User: How can a small helical protein satisfy a site that mixes greasy side chains, exposed loop backbone and scattered charges? The target is a LacI family transcriptional regulator, and the binder has 63 residues.

Target: MGNSKRIFMQAMVAGALSIAGTASIAQSTFPEKPVKVVVPFSPGGSFDVIARHISNGLGKLWGQPIVIENRAGAGGNIGAQNVINRPGDGYTLLFWGDGVLANPLLFPKPPFNAIEDLSGVALVATAPQVLVSGENSSLKTMTDVLKSEQPLNYGTAGSGSPGHLAAELMKRQGAKQLTHIPYRGGGPALADLMGGQIQLVSTGLPATISLIRSGRIHAIAITSKERLASFPEVPTVGETLKGYEVDTWFGFMTPKDTPIEIREKIASDIAKVLSDSKLRKELSNSGFEVKTSTPNELDAKMAKDLEFWKELVEKSGANAK

Starting binder: MDEELIKKALDFLYDEIEELEKNAEKMSEEERDAMEEEVSFDAATILKFLGFLKKLDEEEKKK

Predicted starting complex, target first:
Amino acid sequence: MGNSKRIFMQAMVAGALSIAGTASIAQSTFPEKPVKVVVPFSPGGSFDVIARHISNGLGKLWGQPIVIENRAGAGGNIGAQNVINRPGDGYTLLFWGDGVLANPLLFPKPPFNAIEDLSGVALVATAPQVLVSGENSSLKTMTDVLKSEQPLNYGTAGSGSPGHLAAELMKRQGAKQLTHIPYRGGGPALADLMGGQIQLVSTGLPATISLIRSGRIHAIAITSKERLASFPEVPTVGETLKGYEVDTWFGFMTPKDTPIEIREKIASDIAKVLSDSKLRKELSNSGFEVKTSTPNELDAKMAKDLEFWKELVEKSGANAK
Amino acid sequence: MDEELIKKALDFLYDEIEELEKNAEKMSEEERDAMEEEVSFDAATILKFLGFLKKLDEEEKKK
């Protein structure tokens, strides 16, 4: 009689411990239904392509469909607002980048605030700017640019464009001979570079990657922290100009009230997908550097970047009008 | 900080937005969508470069 009651009591205690273990397993059952990924731009662009590659891997890992919804409009703000209005349960994700912080502030009445309305899941990629020369140019390295005794005309997509800022910061750090020639878009600038009318172009790496690979232009340096794996021969600007690093990021986000445990599960599974060497190679070949992050790392990055952007717009007096 | 460079950067972004708004009905869907994506990249990239400029200015003041 006593032994039977002790065995029964031990089974009851073991059952209680199993219930606690079931709670841990319950976190690992996410997702148990299809997950939606909102991409705030049209199919076929950079955001769409990256999101589809990662979602294909996640779908296989989860055994659940990943439904990509392209919701373009208002520079991405329409798609972001769609996600913000969803339950914070992990079944609706936003895939965007730094633009989620900046684009709302370009409107007189910002439709949302990214750090108040969204939570980070994972950073997945970055993209740099690149300084390029023509196929037959004697300008091959950042040192060649710094040592030039002759004016170096560099083309960009226009005055104040990202390429213009990139090269002006190189000029501030010693590339004194850089002379800006603004174009109406990167395409006309690259055409004049290839025609020999100008010496350099400063623009986004992804827009130039096919011309670089075909040898029609030469990549002098990229603005990322580290070299791209598929272009190990292209140095960073920072290897010559100490401290120079500028990247933009791509990442997944959720509605603000999404539990950290769900966000950590998704981030961990994204990191598993991104460990695939074929996927990493494909992204690198397209001019993107694969990254991973925790939810807290992306949250901190978003908060820091938003405060700076707000300060900049307020001090410039250029906001709203 | 270089106030003129900052102004040029913000003018560039607002000019892109204005072109979108002015020409939205004349653009094909593909053209409009490509320009919206480009504005997103440009805004983010400009933010990062201006952040780097601020960092350089702060380091110069400490010297």

Reply: It has to cover nonpolar surface while giving partners to the polar groups it removes from water. Here two binder helices share that job. Every structure and every effect on binding is computed, reflecting how a predicted interface is judged, and none is measured.

User: Assess whether changing the binder's phenylalanine 49 to valine damages binding.

Reply: It does; predicted binding suffers. Phe49, on the second helix, nestles among the target's Gln129, Leu165, Ala166, Leu169, Tyr244 and Val246. Valine probably cannot fill that space, and the variant has no reliable placement. The starting design remains the reference, meaning the best so far.

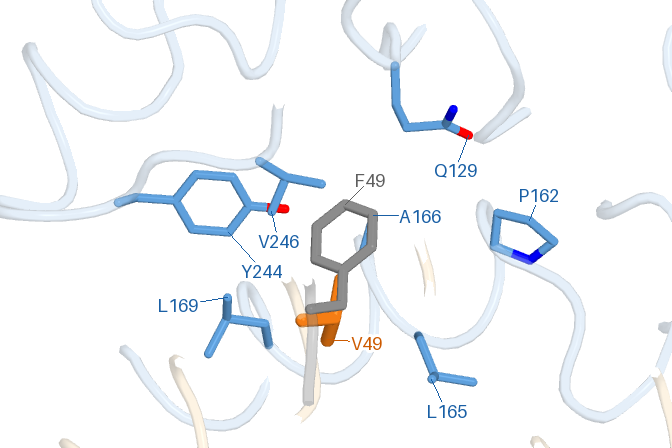
Phenylalanine 49 to valine, with the old side chain gray, the new one orange and target residues, including Leu165 and Tyr244, blue. Only one of the repeated predictions is pictured each time, with dashes for its possible hydrogen bonds; the text goes by what most predictions agree on, which may be fewer bonds.

User: Could glutamate 36 to aspartate weaken the interaction?

Reply: Unlikely; it is predicted to strengthen it. This second-helix residue trades a hydrogen bond to the backbone of target Gly73 for one to Gly75. The shorter acid may suit the glycine-rich loop better. This variant becomes the reference.

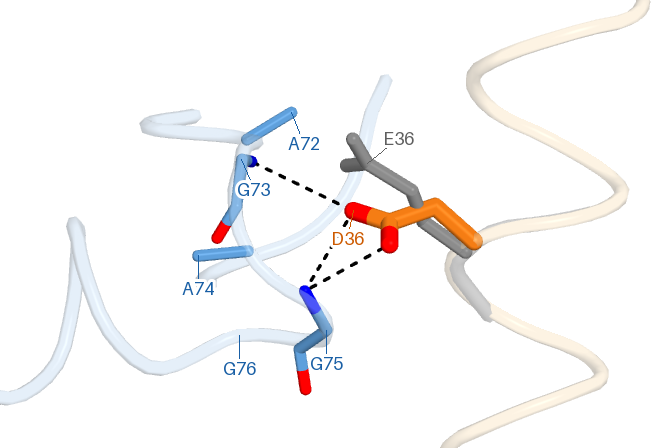
Glutamate 36 to aspartate beside target Gly73 and Gly75.

User: Is leucine 5 to phenylalanine harmful or helpful to the complex?

Reply: Very harmful, by prediction. Leu5, on the first helix, rests against target Leu165 and Glu168. A rigid ring may not fit there, though no dependable structure emerges to show it. Leucine stays.

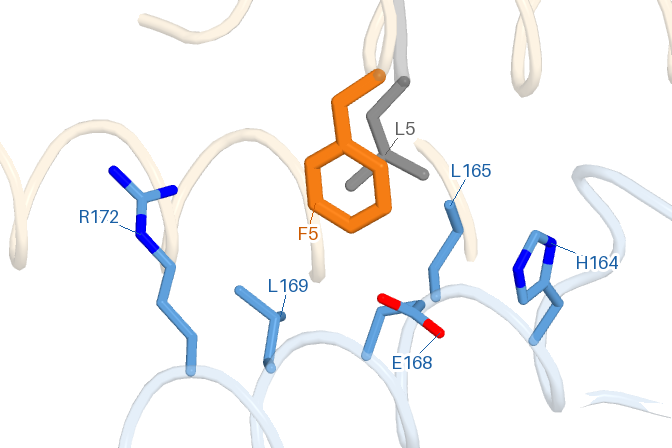
Leucine 5 to phenylalanine near target Leu165 and Glu168.

User: In deciding what to keep, should we expect aspartate 36 to histidine plus serine 40 to histidine to bind worse than the reference?

Reply: Yes, far worse in the prediction, with no trustworthy pose. Binder Asp36 bonds to the target's Gly75 backbone, while Ser40, a turn along, touches target Phe41 and hydrogen-bonds to Trp96. Two rings may crowd this area, but neither swap can be blamed alone. Both are dropped.

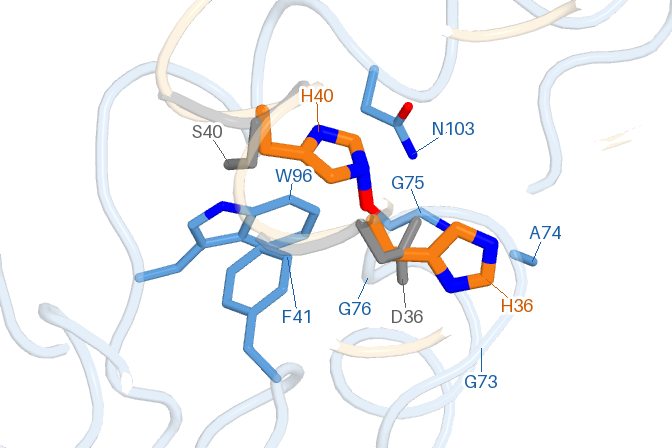
Aspartate 36 to histidine and serine 40 to histidine near target Gly75 and Trp96.

User: Explain briefly how leucine 10 to phenylalanine changes binding.

Reply: It boosts predicted binding. On the first helix, Leu10 touches target Trp309, whereas Phe10 also reaches Leu312, Val313, Ser316 and Ala318, apparently covering this largely nonpolar patch more fully. Binder Tyr14 also gains hydrogen bonds to the backbone of target Leu106 and Ala318. The swap is carried forward.

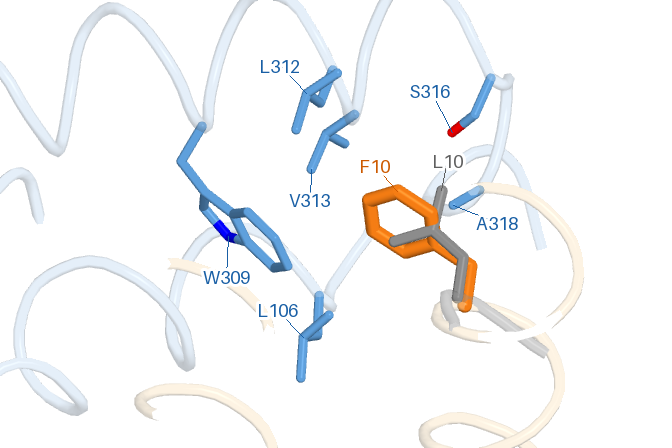
Leucine 10 to phenylalanine against target Trp309, Leu312 and Val313.

User: Assess whether leucine 13 to glutamate with tyrosine 14 to tryptophan damages binding.

Reply: It does; modelled binding suffers badly, and the complex becomes uncertain. Binder Leu13 touches target Trp309, and Tyr14 bonds to the target's backbone. Placing a charge by nonpolar surface could be costly, as could losing the tyrosine hydroxyl. The reference stands.

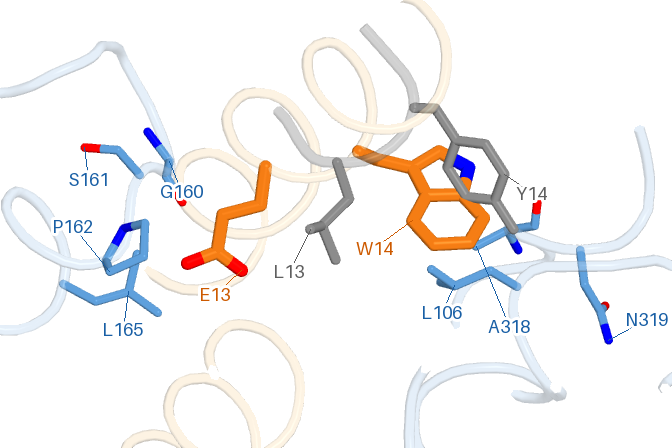
Leucine 13 to glutamate and tyrosine 14 to tryptophan, laid onto the earlier design's pose, near target Leu106 and Ala318.

User: Could phenylalanine 52 to leucine weaken the interaction?

Reply: Unlikely; it is expected to stay similar. Leucine keeps this second-helix position's contacts with target Leu169, Tyr244 and Val246. It loses target Gly243, whose backbone now bonds to binder Lys55. A smaller nonpolar group seems sufficient, but with no gain, the reference keeps Phe52.

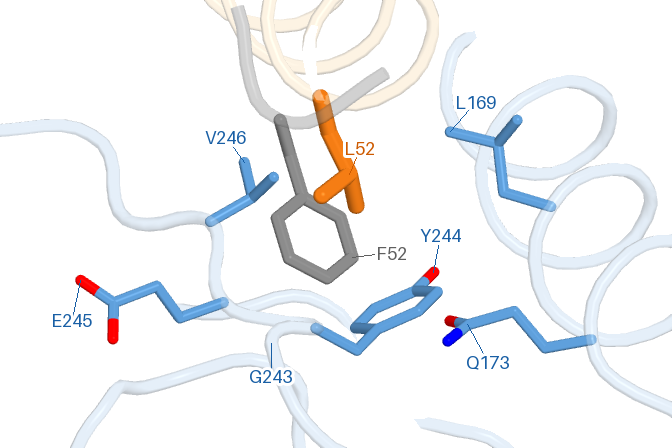
Phenylalanine 52 to leucine beside target Leu169, Tyr244 and Val246.

User: Is serine 40 to tyrosine with leucine 50 to phenylalanine harmful or helpful?

Reply: Strongly harmful, as computed. Binder Ser40 bonds to target Trp96, and Leu50 sits among the target's Leu165, Phe308 and Leu312. Either larger residue might overfill its space, but this round yields no credible pose to tell from. Neither is kept.

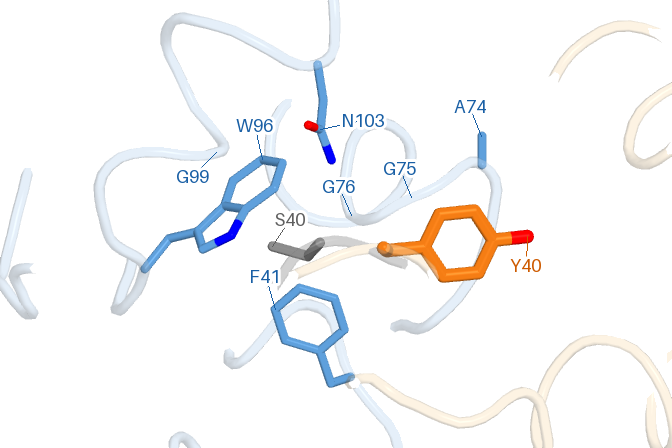
Serine 40 to tyrosine near target Phe41 and Trp96.

User: Should a variant with valine 39 to serine and leucine 47 to valine bind worse than the reference?

Reply: Yes, it is predicted to be much worse. Binder Val39 only grazes target Asn103, while Leu47 lies against target Phe308 and Trp309. The swaps shed nonpolar surface, and valine favors helices less than leucine does, but with no reliable structure the cause is unsettled. Both are discarded.

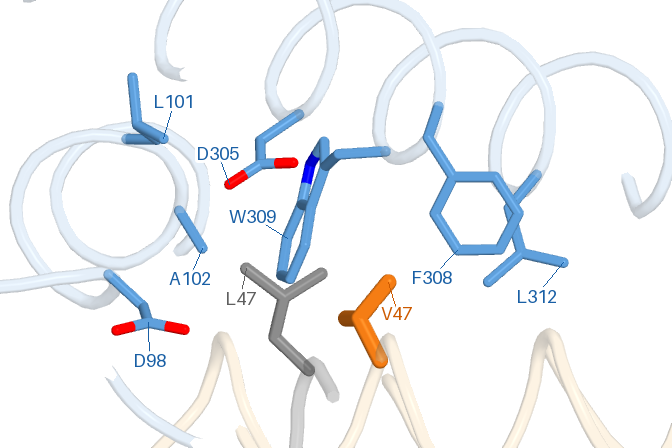
Leucine 47 to valine near target Phe308 and Trp309.

User: Explain how phenylalanine 12 to alanine changes binding.

Reply: It sharply erodes predicted binding, leaving the binder's placement in doubt. The first helix lays Phe12 across the target loop from Gly158 to Pro162. Glycines expose backbone that a flat ring can cover and a methyl group presumably cannot. Phe12 stays.

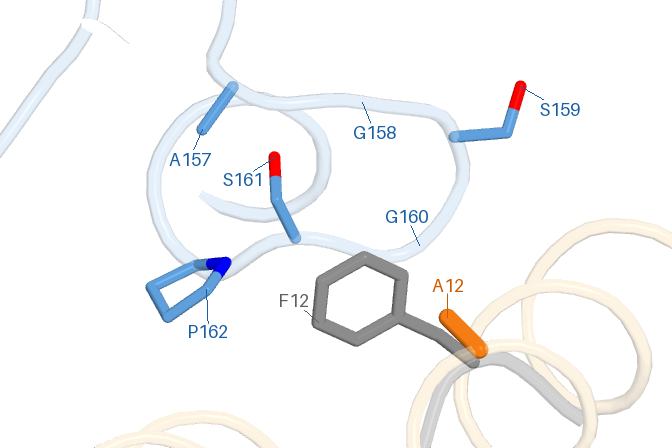
Phenylalanine 12 to alanine by the target loop from Ala157 to Pro162.

User: Assess whether phenylalanine 10 to tyrosine with serine 40 to asparagine damages binding.

Reply: It does; computed binding falls steeply. Tyr10 gains a hydrogen bond to target Ser316 but leaves Trp309, Leu312 and Val313. Asn40 keeps the bond to target Trp96 and adds one to the Gly75 backbone. Binder Phe12, Leu13 and Ile17 also lose contacts, although the second helix gains some. Lost first-helix packing may outweigh the new bonds, but the swaps are not separated. The reference is unchanged.

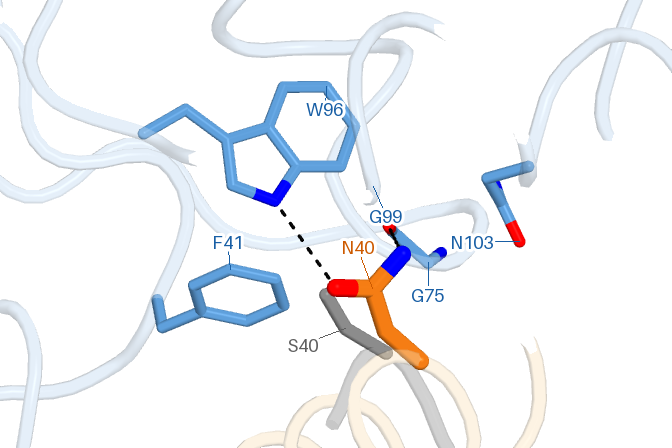
Serine 40 to asparagine among target Phe41, Gly75 and Trp96.

User: Could glutamate 37 to lysine weaken the interaction?

Reply: Yes, it is predicted to weaken it greatly. Binder Glu37 hydrogen-bonds to the backbone of target Ser46 and Phe47, probably accepting from amide groups at the start of a helix. Lysine cannot accept such bonds and merely brushes target Phe41 and Ser42. Some first-helix packing goes too. Glutamate is retained.

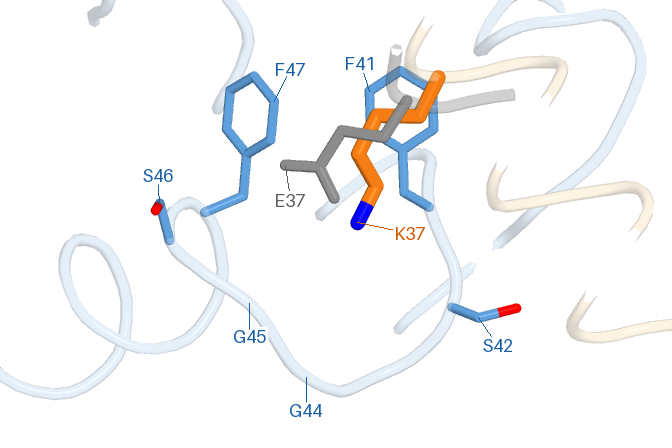
Glutamate 37 to lysine near target Ser42, Ser46 and Phe47.

User: Is leucine 47 to methionine with glycine 51 to isoleucine harmful or helpful?

Reply: Helpful, according to the prediction. Met47 keeps target Trp309, leaves Phe308 and reaches Leu101 and Ala102. Ile51 settles against target Asp305 and Phe308, where glycine offered almost nothing. Flexible methionine and bulkier isoleucine may fill the space jointly, and replacing glycine may steady the helix. Both enter the reference and share the credit.

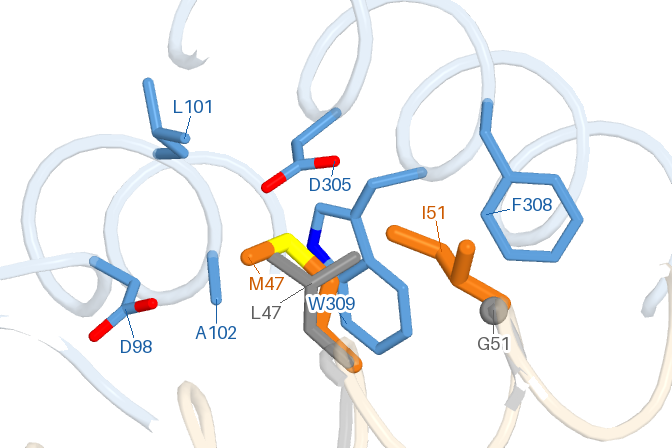
Leucine 47 to methionine and glycine 51 to isoleucine by target Leu101, Phe308 and Trp309.

User: Should lysine 48 to arginine make the design bind worse than the reference?

Reply: No, predicted binding is about the same. Either side chain on the second helix forms salt bridges with target Asp98 and Asp305 while sitting near the like charge of target Lys301. Arginine adds contact with target Asp247 and Thr248 to no evident benefit, so it is not adopted.

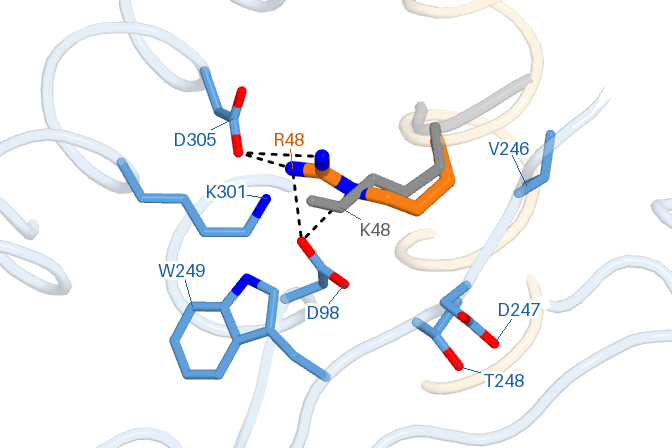
Lysine 48 to arginine near target Asp98, Lys301 and Asp305.

User: Explain how glutamate 18 to aspartate with lysine 48 to glutamine changes binding.

Reply: The pair boosts modelled binding. On the first helix, Asp18 gives up a salt bridge to target Lys321 and finds no steady partner. Gln48 replaces the salt bridges to target Asp98 and Asp305 with hydrogen bonds and touches Thr248. Relief of repulsion from target Lys301 may help, but this round does not isolate it, and the contacts suggest no benefit from Asp18. Both are carried forward.

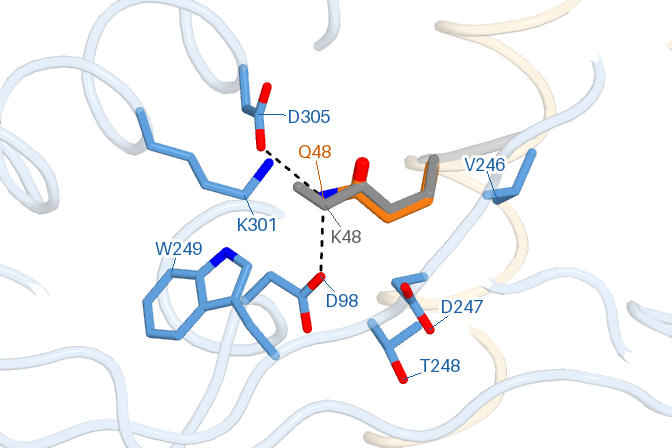
Lysine 48 to glutamine near target Asp98, Thr248 and Asp305.

User: Assess whether alanine 9 to glutamine with aspartate 42 to phenylalanine damages binding.

Reply: It does; predicted binding suffers severely, and no convincing complex forms. Binder Ala9 faces target Leu165, and binder Asp42 meets target Pro162. One or both positions may lack room for a larger side chain. The reference holds.

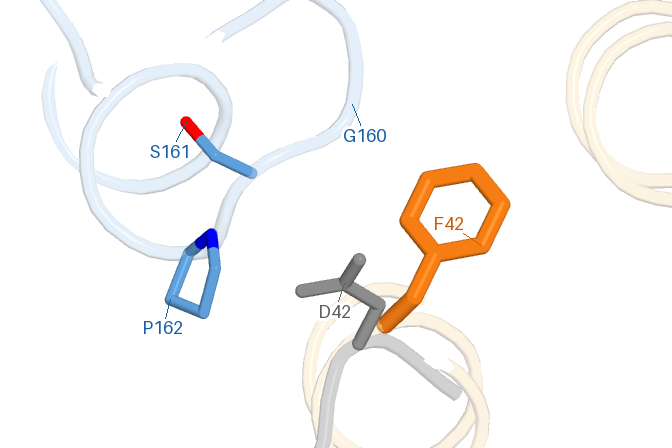
Aspartate 42 to phenylalanine beside target Gly160, Ser161 and Pro162.

User: Which design comes out best overall?

Reply: The one combining leucine 10 to phenylalanine, glutamate 18 to aspartate, glutamate 36 to aspartate, leucine 47 to methionine, lysine 48 to glutamine and glycine 51 to isoleucine. It is predicted to bind far better than the start, with a confidently modelled interface.

Final binder: MDEELIKKAFDFLYDEIDELEKNAEKMSEEERDAMDEEVSFDAATIMQFLIFLKKLDEEEKKK

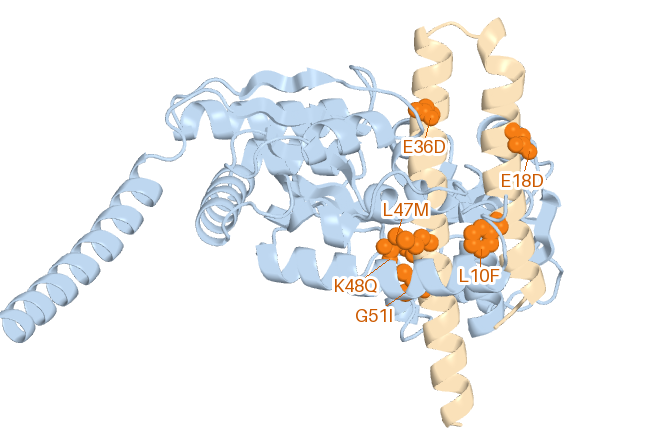
The whole final complex, with the target pale blue, the binder pale orange and the changed side chains as orange spheres.

User: What does this target want from a binder?

Reply: The predictions favor broad nonpolar coverage: binder Phe10 on the target helix bearing Trp309, Phe12 across the target's Gly158 loop, and Phe49 in the pocket by target Leu165. Binder Met47 and Ile51 help as a pair, while position 52 accepts leucine or phenylalanine.

They also favor acids facing target backbone, namely binder Asp36 and Glu37, with Tyr14 and small Ser40 supplying further hydrogen bonds. At binder position 48, neutral glutamine is favored, at least alongside Asp18.

They argue against shrinking binder Phe12 or Phe49, reversing the charge at 37, or putting phenylalanine at 5. Every enlargement of Ser40 also fares badly, as do variants with glutamate at 13, valine at 47 or added bulk at 9 and 42, though all of these come from paired swaps. Extra hydrogen bonds appear to be a poor trade when nonpolar packing is lost with them.